The starting design is a 121-residue nanobody that sits against a mostly helical surface of its target, a FliG C-terminal domain-containing protein from Candidatus Levybacteria (the sequence may be just one domain). All structures and binding changes described here come from computation, and none has been checked by experiment.

Target sequence: MKHKHFYSHLIQSTDITLEIAELDIQKQERVNLLSLFEVNIHASVVSAVLDELSPEDKKIFLKHLSEGNHKKLWQHLNQKIKNANRKIENTIKRVKKELLEDIQEAKKLKKKSKSF

Starting nanobody: QVQLQESGGGLVQAGGSLRLSCAASGRDPDRAVLGWFRQAPGTEREFVAAISKIDVHTYYADSVKGRFTISIDKAKNTVYLQMNSLKPEDTAVYYCAADGVRRRRRLRWYWGQGTQVTVSS

Structure prediction before any mutation:
């Protein structure tokens, strides 16, 4: 069985969906936010991995990533990055926190607009 | 700072096709996410599609999956949106957008000027 992303087992995506579902916004706006979360998390995780790899290992990682070969990808990461799972998990947590903060700030601005 | 130039908009009949182009220039293009948003009058800007320059991974809104294809020519630093099976509900101003992976404000994008796509019935 294939996960959508190599890091999918490190995400609790249910948390994000529930947080967005609590917002008083239209269904299409929720769908937009979920898409933007996926884009942000993926790009940030890939960038964090590349920051840990030599130029040669960046090429190997990107090849495995493009082929969807998550097994070889993780074998390579575990050989080349100390505590790879933890580092990627920490990146995901940080990005989720930052995205949720941006949503809360947007909610606060909407409430101010309604009051006046 | 990223500069974005869109082209390829126009008038097309329902069921037809258009290809939008966006030339990007500026800082740190290797890690940028490039994409397309659209906005019809009286609505919020809606995500359409994105592509990561790093790994060429693509993302699509459910409303356009199977009909639209995003692609990139890295040598020209140009992203394309191939729009097939167009519907009147696809009528909007289409904006090219760029997001730097390392930004603090992750829901803010840099925008192009926009190009009008009009789909007649």
């Amino acid at each position: 069985m294939k996960h959508k992303h190599f890091y999918s087992h490190l995400i609790q995506s249910t948390d994000i969906t529930l947080e967005i579902a609590e917002l008083d916004i239209q269904k299409q706006e929720r769908v937009n936010l979920l898409s933007l979360f996926e884009v942000n998390i993926h790009a940030s995780v890939v960038s964090a991995v590349l920051d840990e790899l030599s130029p040669e290992d960046k090429k190997i990682f990107l090849k495995h990533l493009s082929e969807g070969n998550h097994k070889k990808l993780w074998q390579h990461l575990n050989q080349k990055i100390k505590n790879a799972n933890r580092k990627i998990e920490n990146t995901i947590k940080r990005v989720k926190k930052e995205l949720l903060e941006d949503i809360q700030e947007a909610k606060k601005l909407k409430k101010k607009s309604k009051s006046f | 700072q990223v500069q974005l130039q869109e082209s390829g908009g126009g008038l097309v009949q329902a069921g037809g096709s258009l290809r939008l182009s966006c030339a990007a220039s500026g800082r740190d293009p290797d890690r940028a996410v490039l994409g397309w948003f659209r906005q019809a009058p009286g609505t919020e800007r809606e995500f359409v599609a994105a592509i990561s320059k790093i790994d060429v991974h693509t993302y699509y809104a459910d409303s356009v999956k199977g009909r639209f294809t995003i692609s990139i020519d890295k040598a020209k630093n140009t992203v394309y949106l191939q729009m097939n099976s167009l519907k009147p509900e696809d009528t909007a101003v289409y904006y090219c957008a760029a997001d730097g992976v390392r930004r603090r404000r992750r829901l803010r994008w840099y925008w192009g000027q926009g190009t009008q796509v009009t789909v007649s019935s």

Numbering runs sequentially along each chain, not by an antibody scheme, and every substitution is in the binder. CDR1 and CDR2 lie along the target stretch from E38 to D51. Framework residues F37 and F47 meet target L36, while CDR3 reaches across to target E98, L99 and D102. Each mutant is built from, and compared with, the working design, meaning the best one so far.

## CDR2 and position 101

What happens with D55I, H57Y, Y59Q and V101F together? The mutant is predicted to bind far more weakly, and it has no reliable pose. In the working design, binder D55 hydrogen-bonds to target H42, and binder H57 and Y59 rest against that same histidine. Isoleucine cannot make the hydrogen bond, and phenylalanine may crowd target A43, but the effects cannot be separated.

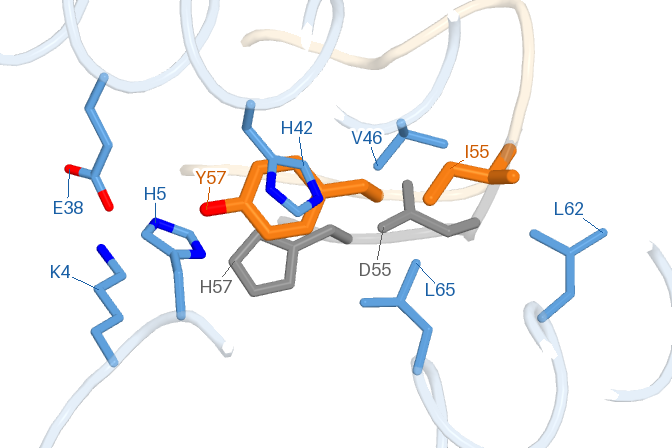
D55I and H57Y are shown near target H5, H42 and L65, with old side chains gray, new ones orange and target residues blue. Here and below, any dashes link polar atoms that lie close in one sampled model; some don't hold up in repeat predictions, and the text doesn't count them.

## Leucine at 99

How does D99L fare? It underperforms in silico. The CDR3 aspartate only grazes target N40, whereas leucine packs against it. The pose also shifts, and although some contacts form elsewhere, binder F47 leaves target L36 and binder R106 loses its hydrogen bond to target S44. The local gain may not pay for the rearrangement.

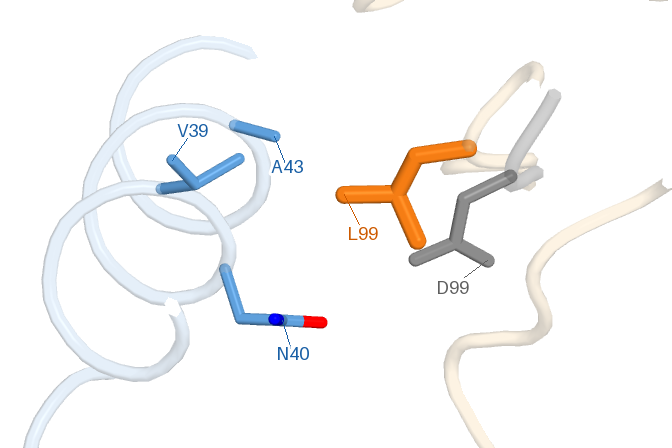
D99L is shown with target V39, N40 and A43.

## Changes across the CDRs

What about R31L, I54V, D99F and L107P? By the model, this mutant is far less likely to bind, and its placement is uncertain. Leucine cannot keep binder R31's salt bridge to target D51 or its hydrogen bond to target S47. Proline constrains the CDR3 backbone where leucine lay against target L36, L99 and D102. Either could contribute.

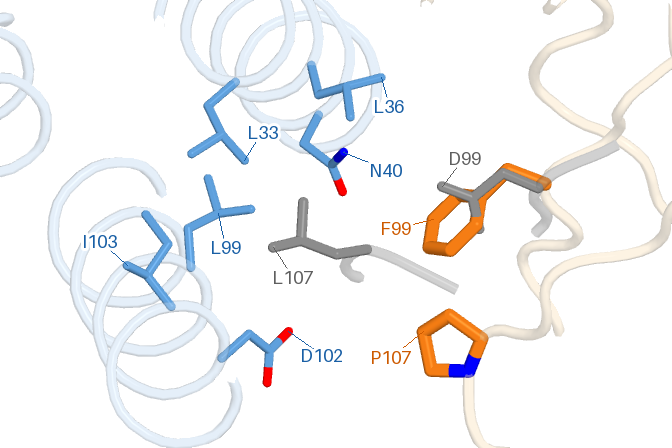
L107P and D99F are laid onto the earlier design's pose, near target L36, N40, L99 and D102.

## Glutamate at 59, with other changes

How does the set R31Y, Y59E, D99H and R102H compare? It is predicted to bind more weakly, with no trustworthy pose. Binder Y59 packs against target E38, V39 and H42, so glutamate would replace a ring with a negative charge beside an acidic residue. The salt bridge from binder R31 is also given up, leaving the cause unresolved.

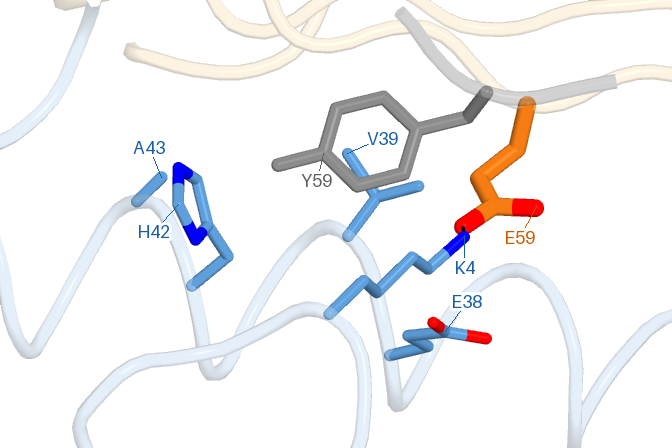
Y59E is shown with target E38, V39 and H42.

## Swapping charges

What follows from D55N, Y59H, D99R and R106D? The mutant underperforms in silico and cannot be placed with confidence. Binder R106 forms a salt bridge with target E98 and lies along target V95 and L99. A short, acidic aspartate could be repelled by target E98 and D102, though it is not tested alone.

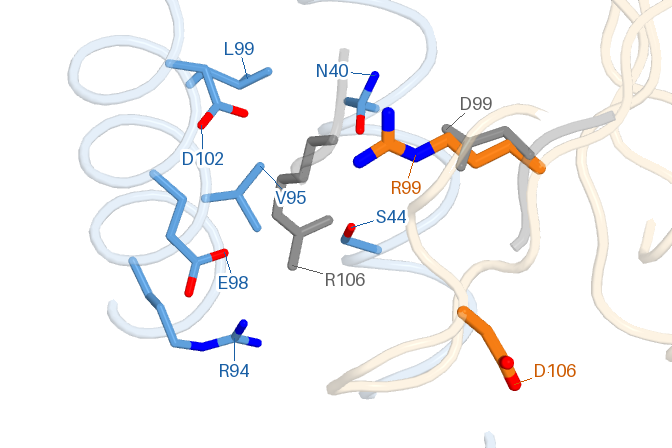
R106D and D99R are laid onto the earlier design's pose, near target N40, E98, L99 and D102.

## Arginine at 101

What does V101R do by itself? The model makes binding far less likely and finds no dependable pose. This CDR3 valine sits against target A43, a small nonpolar patch on a helix. A long, charged side chain is plausibly a poor fit there.

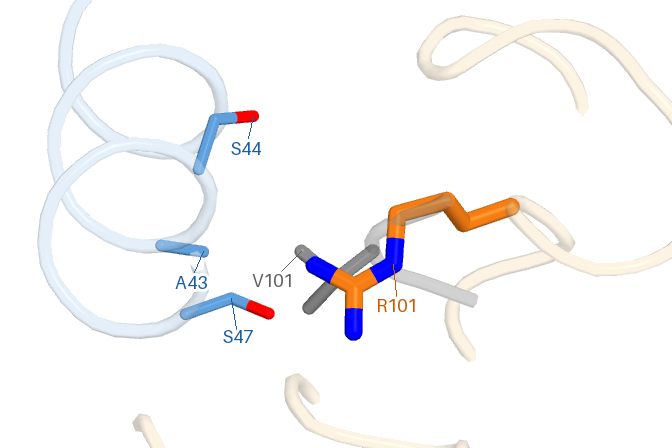
V101R is laid onto the earlier design's pose, beside target A43, S44 and S47.

## Phenylalanine at 29

And P29F, in CDR1? Predicted binding is far weaker, and the pose is unresolved. The proline has no persistent contact with the target, so contacts do not explain the result. Its rigid backbone may help shape the loop that presents binder R31.

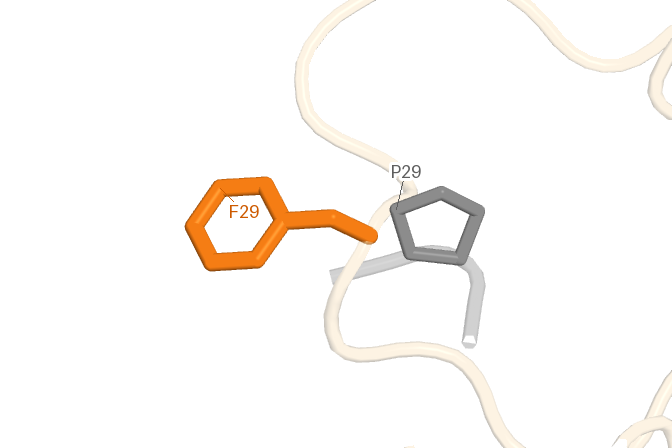
P29F is laid onto the earlier design's pose, with no target residue close enough to draw.

## Phenylalanine at 59

What comes of removing a hydroxyl with Y59F? The mutant outperforms by a wide margin in silico and becomes the working design. The CDR2 ring still packs against target E38, V39 and H42. Elsewhere, binder I54 gains target L62, and binder F47 trades target L36 for V39. The hydroxyl has no evident hydrogen-bond partner on the target, so removing it may spare the cost of burying a polar group, although the contacts alone do not account for so large a gain.

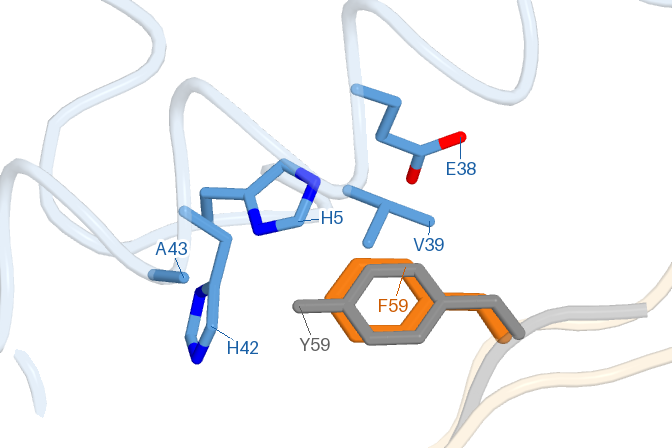
Y59F is shown with target E38, V39 and H42.

## Histidines, serine and isoleucine

How do R31H, H57S, V101I and R105H perform together? Predicted binding is about the same, and the working design stays. Binder H31 makes no lasting contact, giving up arginine's links to target S47, L50 and D51. Meanwhile, binder S57 hydrogen-bonds to target H42, and binder I101 touches target N40 as well as A43. Position 105 remains marginal. Gains and losses may cancel.

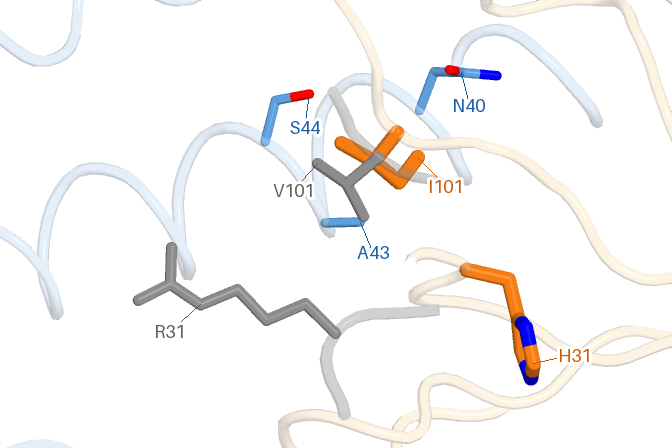
R31H and V101I are shown near target N40, A43 and S44, with the old binder laid onto the new pose.

## Glycine at 50

What is the effect of A50G? This mutant is far less likely to bind, by the model. The CDR2 alanine only brushes target V39, and glycine loses even that. Binder R31 also lets go of target L50, and binder I54 of target L62, while other contacts form. These changes hardly explain the size of the drop; glycine may loosen the strand that supports CDR2.

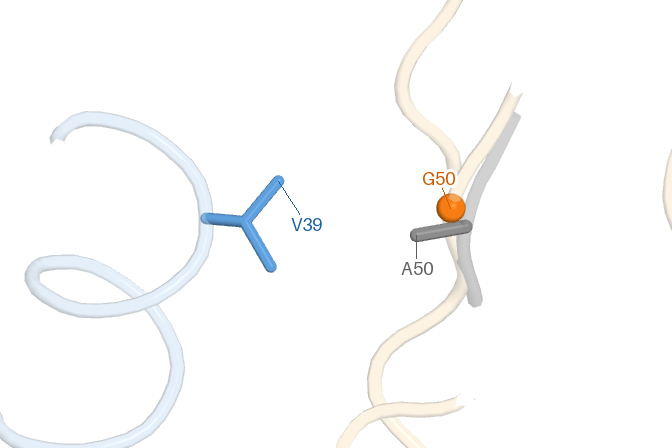
A50G is shown with target V39.

## Position 101 alongside F59

How does V101R behave with F59 in place? It underperforms heavily in silico. Arginine only skims target N40, A43 and S44, where valine packed against A43, and binder F37 loses target L36. Together with the tolerated mutant containing isoleucine, this suggests that the site suits a compact nonpolar side chain.

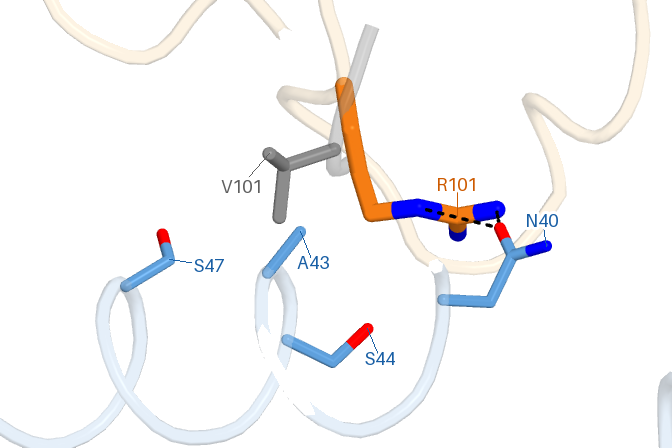
V101R is shown with target N40, A43, S44 and S47.

## Position 99 alongside F59

And D99L in this background? It is predicted to bind more weakly. Leucine again packs against target N40, and binder R106 gains a salt bridge to target D102. However, binder L107 loses target L36 and L99, and binder V33 loses target V39. Aspartate may help hold CDR3 in shape despite scarcely touching the target.

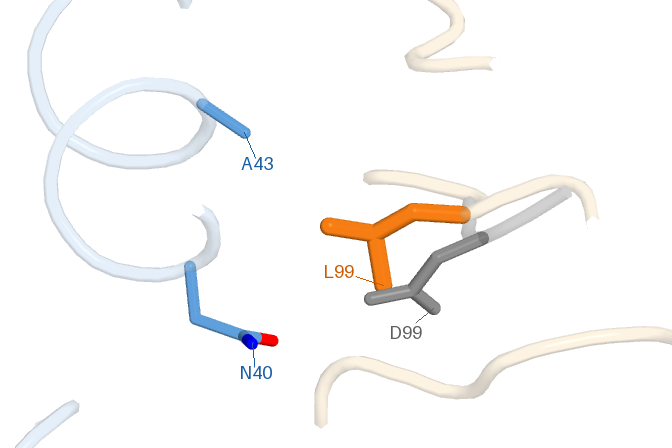
D99L is shown with target N40 and A43.

## CDR2 rings and CDR3 neighbors

What do H57P, F59Y, V101R and R102M do together? Binding becomes far less likely by the model, and no firm pose emerges. The mutant reverses the favorable change at 59 and includes V101R, already unfavorable alone. Proline also removes the binder histidine that lay against target H5 and H42. The result says little about R102M.

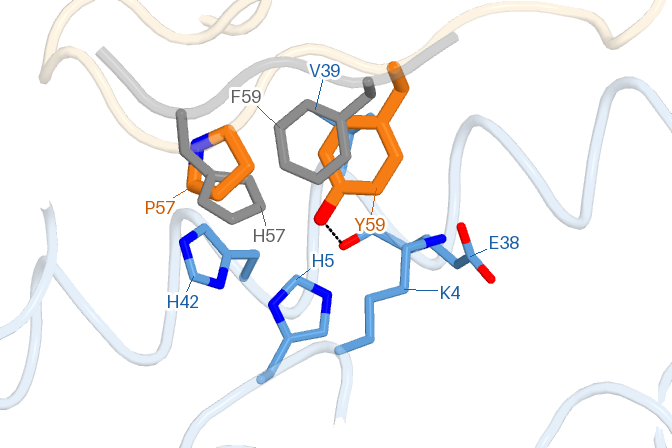
F59Y and H57P are shown with target H5, E38, V39 and H42.

## Exchanging charged residues

How does a mutant with R31K, D55R, D99S and R106L do? It is predicted to bind far more weakly, in an uncertain orientation. Leucine cannot reproduce binder R106's salt bridge to target E98 or its hydrogen bond to target S44. Arginine at 55 replaces the aspartate that hydrogen-bonds to target H42. No single substitution can be blamed.

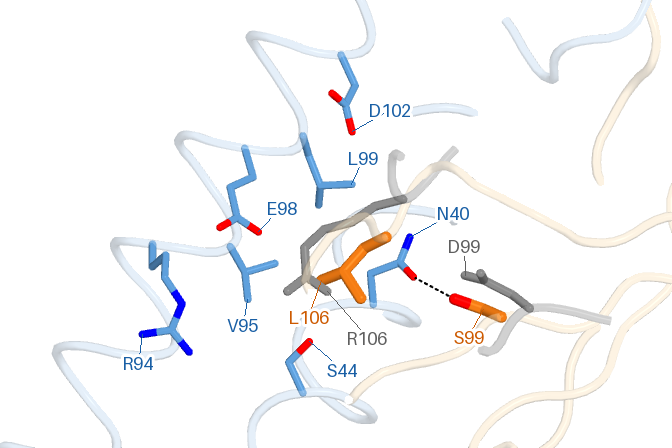
R106L and D99S are shown with target N40, S44, E98 and L99.

## Phenylalanines and a histidine

What about R31H, S52F, R105F and L107F? The mutant outperforms in silico, and all these substitutions enter the working design. In CDR2, serine barely reached target H42, whereas binder F52 packs against target A43 and V46. In CDR3, binder F107 keeps leucine's packing on target L36, L99, D102 and I103 and adds target L33. Binder H31 retains the hydrogen bond to target S47 without the salt bridge to D51, and binder F105 makes no stable contact. Fuller coverage of nonpolar surface is a plausible reason, but this mutant cannot assign the credit.

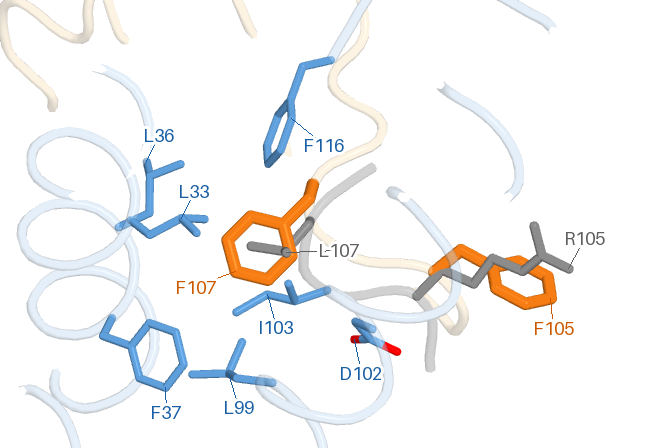
L107F and R105F are shown with target L33, L36, L99, D102 and I103.

## Methionine at 59

What does F59M change? Predicted binding is far weaker. Methionine still touches target E38, V39 and H42, but binder H31 loses target S47, and binder F52 exchanges target V46 for V39 and H42. A flexible chain may brace this region less well than a flat ring. Since tyrosine also trails phenylalanine, both shape and low polarity seem to matter.

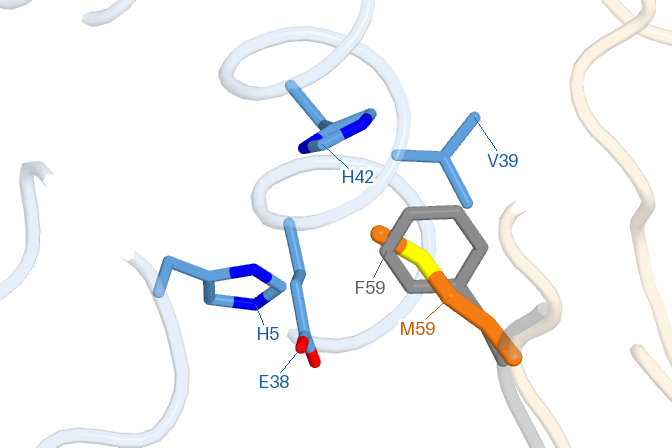
F59M is shown with target H5, E38, V39 and H42.

## Serine at 52

What happens when F52S restores the original residue? The mutant is less likely to bind, by the model. Packing against target A43 and V46 gives way to a faint touch on H42. Despite some new contacts, binder H31 loses its hydrogen bond to target S47, and binder I54 leaves target L50. This isolates F52 as a contributor in the working design, probably by filling space that serine leaves open.

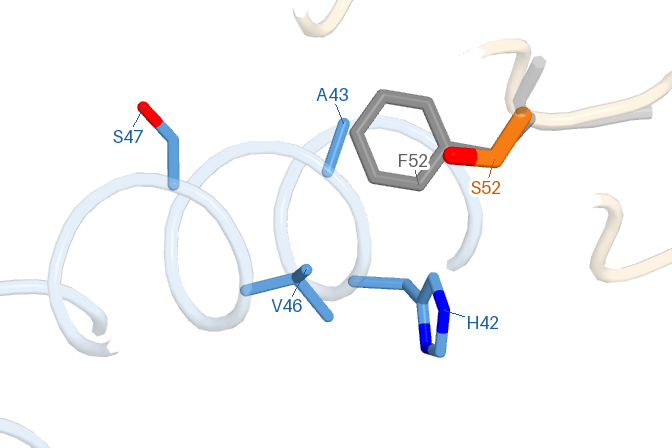
F52S is shown with target H42, A43, V46 and S47.

## Position 52 and the middle of CDR3

How do F52L, R102F, R104K and R106Y fare? They underperform as a group in silico. Binder L52 keeps target A43 and V46, but the pose shifts. Binder R102's salt bridge to target D51 disappears, as does binder R106's to target E98. Tyrosine at 106 instead hydrogen-bonds to target E29 and lies on target L33 and L36, while position 104 stays peripheral. The lost charge pairs may have helped position CDR3.

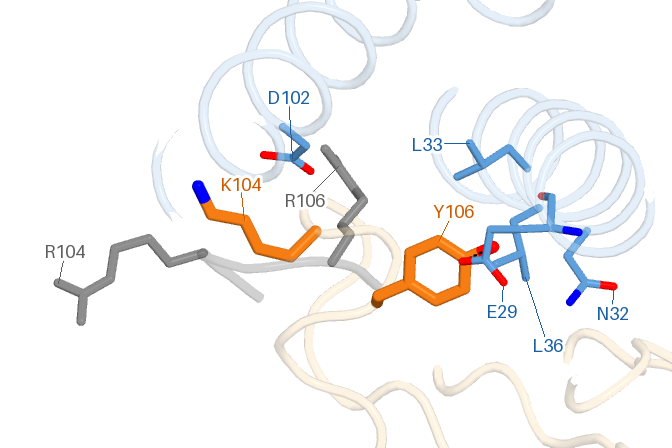
R106Y and R104K are shown near target E29, L33, L36 and D102, with the old binder laid onto the new pose.

## Leucines and a glycine

What results from F52L, R102L, F107L and R108G? The mutant is predicted to bind far more weakly. Binder L52 still covers target A43 and V46, but binder L102 has no salt bridge to target D51. Binder L107 only grazes target D102, abandoning the nonpolar patch that phenylalanine covered. Leucine did pack there in earlier designs, so the accompanying changes, perhaps added flexibility from glycine, probably matter too.

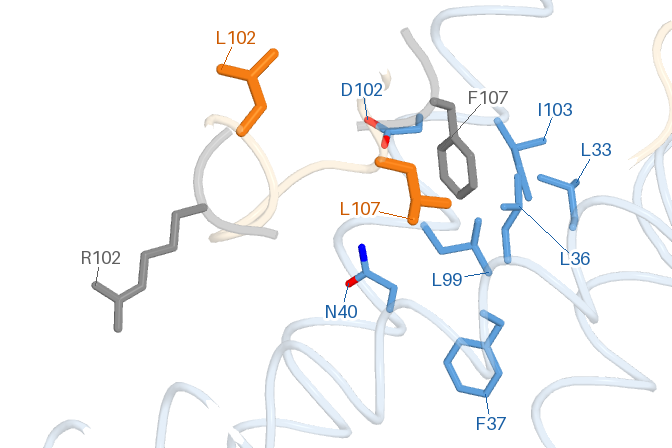
F107L and R102L are shown with target L33, L36, L99, D102 and I103.

## What this target wants

The best design overall carries R31H, S52F, Y59F, R105F and L107F. It has a confidently modelled interface and is predicted to bind far more tightly than the starting nanobody.

Final sequence: QVQLQESGGGLVQAGGSLRLSCAASGRDPDHAVLGWFRQAPGTEREFVAAIFKIDVHTFYADSVKGRFTISIDKAKNTVYLQMNSLKPEDTAVYYCAADGVRRRFRFRWYWGQGTQVTVSS

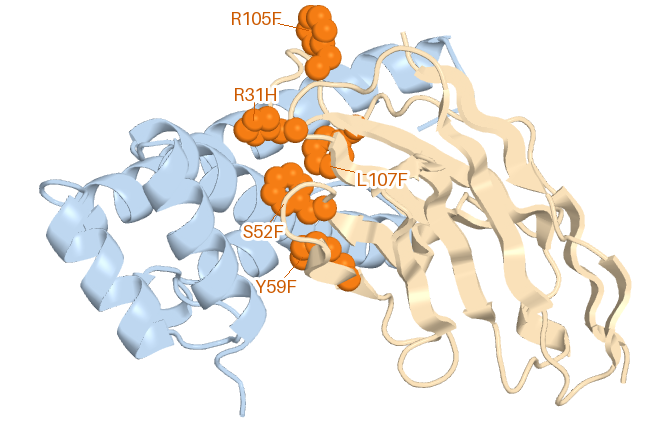
The final complex is shown with the target pale blue, the binder pale orange and the side chains that differ from the start as orange spheres.

The predictions favor nonpolar rings against the target's helices. The clearest cases are binder F59, on target E38, V39 and H42, and binder F52, on target A43 and V46. Binder F107 spans target L33, L36, L99 and I103, though its benefit is never isolated. Framework F37 and F47 and CDR3 W109 also gather on target L36. Position 101 appears to need a compact nonpolar side chain against target A43.

Polar contacts accompany this packing: binder H31 with target S47, binder D55 with target H42, binder R102 with target D51, and binder R106 with target E98. These positions change only in combinations, so keeping a hydrogen-bonding group at 31 and 55 and a positive charge at 102 and 106 is a more tentative preference.

In the binder, the predictions argue against arginine at 101, methionine or tyrosine at 59, and serine at 52. They also favor leaving P29, A50 and D99 in place, since residues that scarcely touch the target may still shape the loops that do.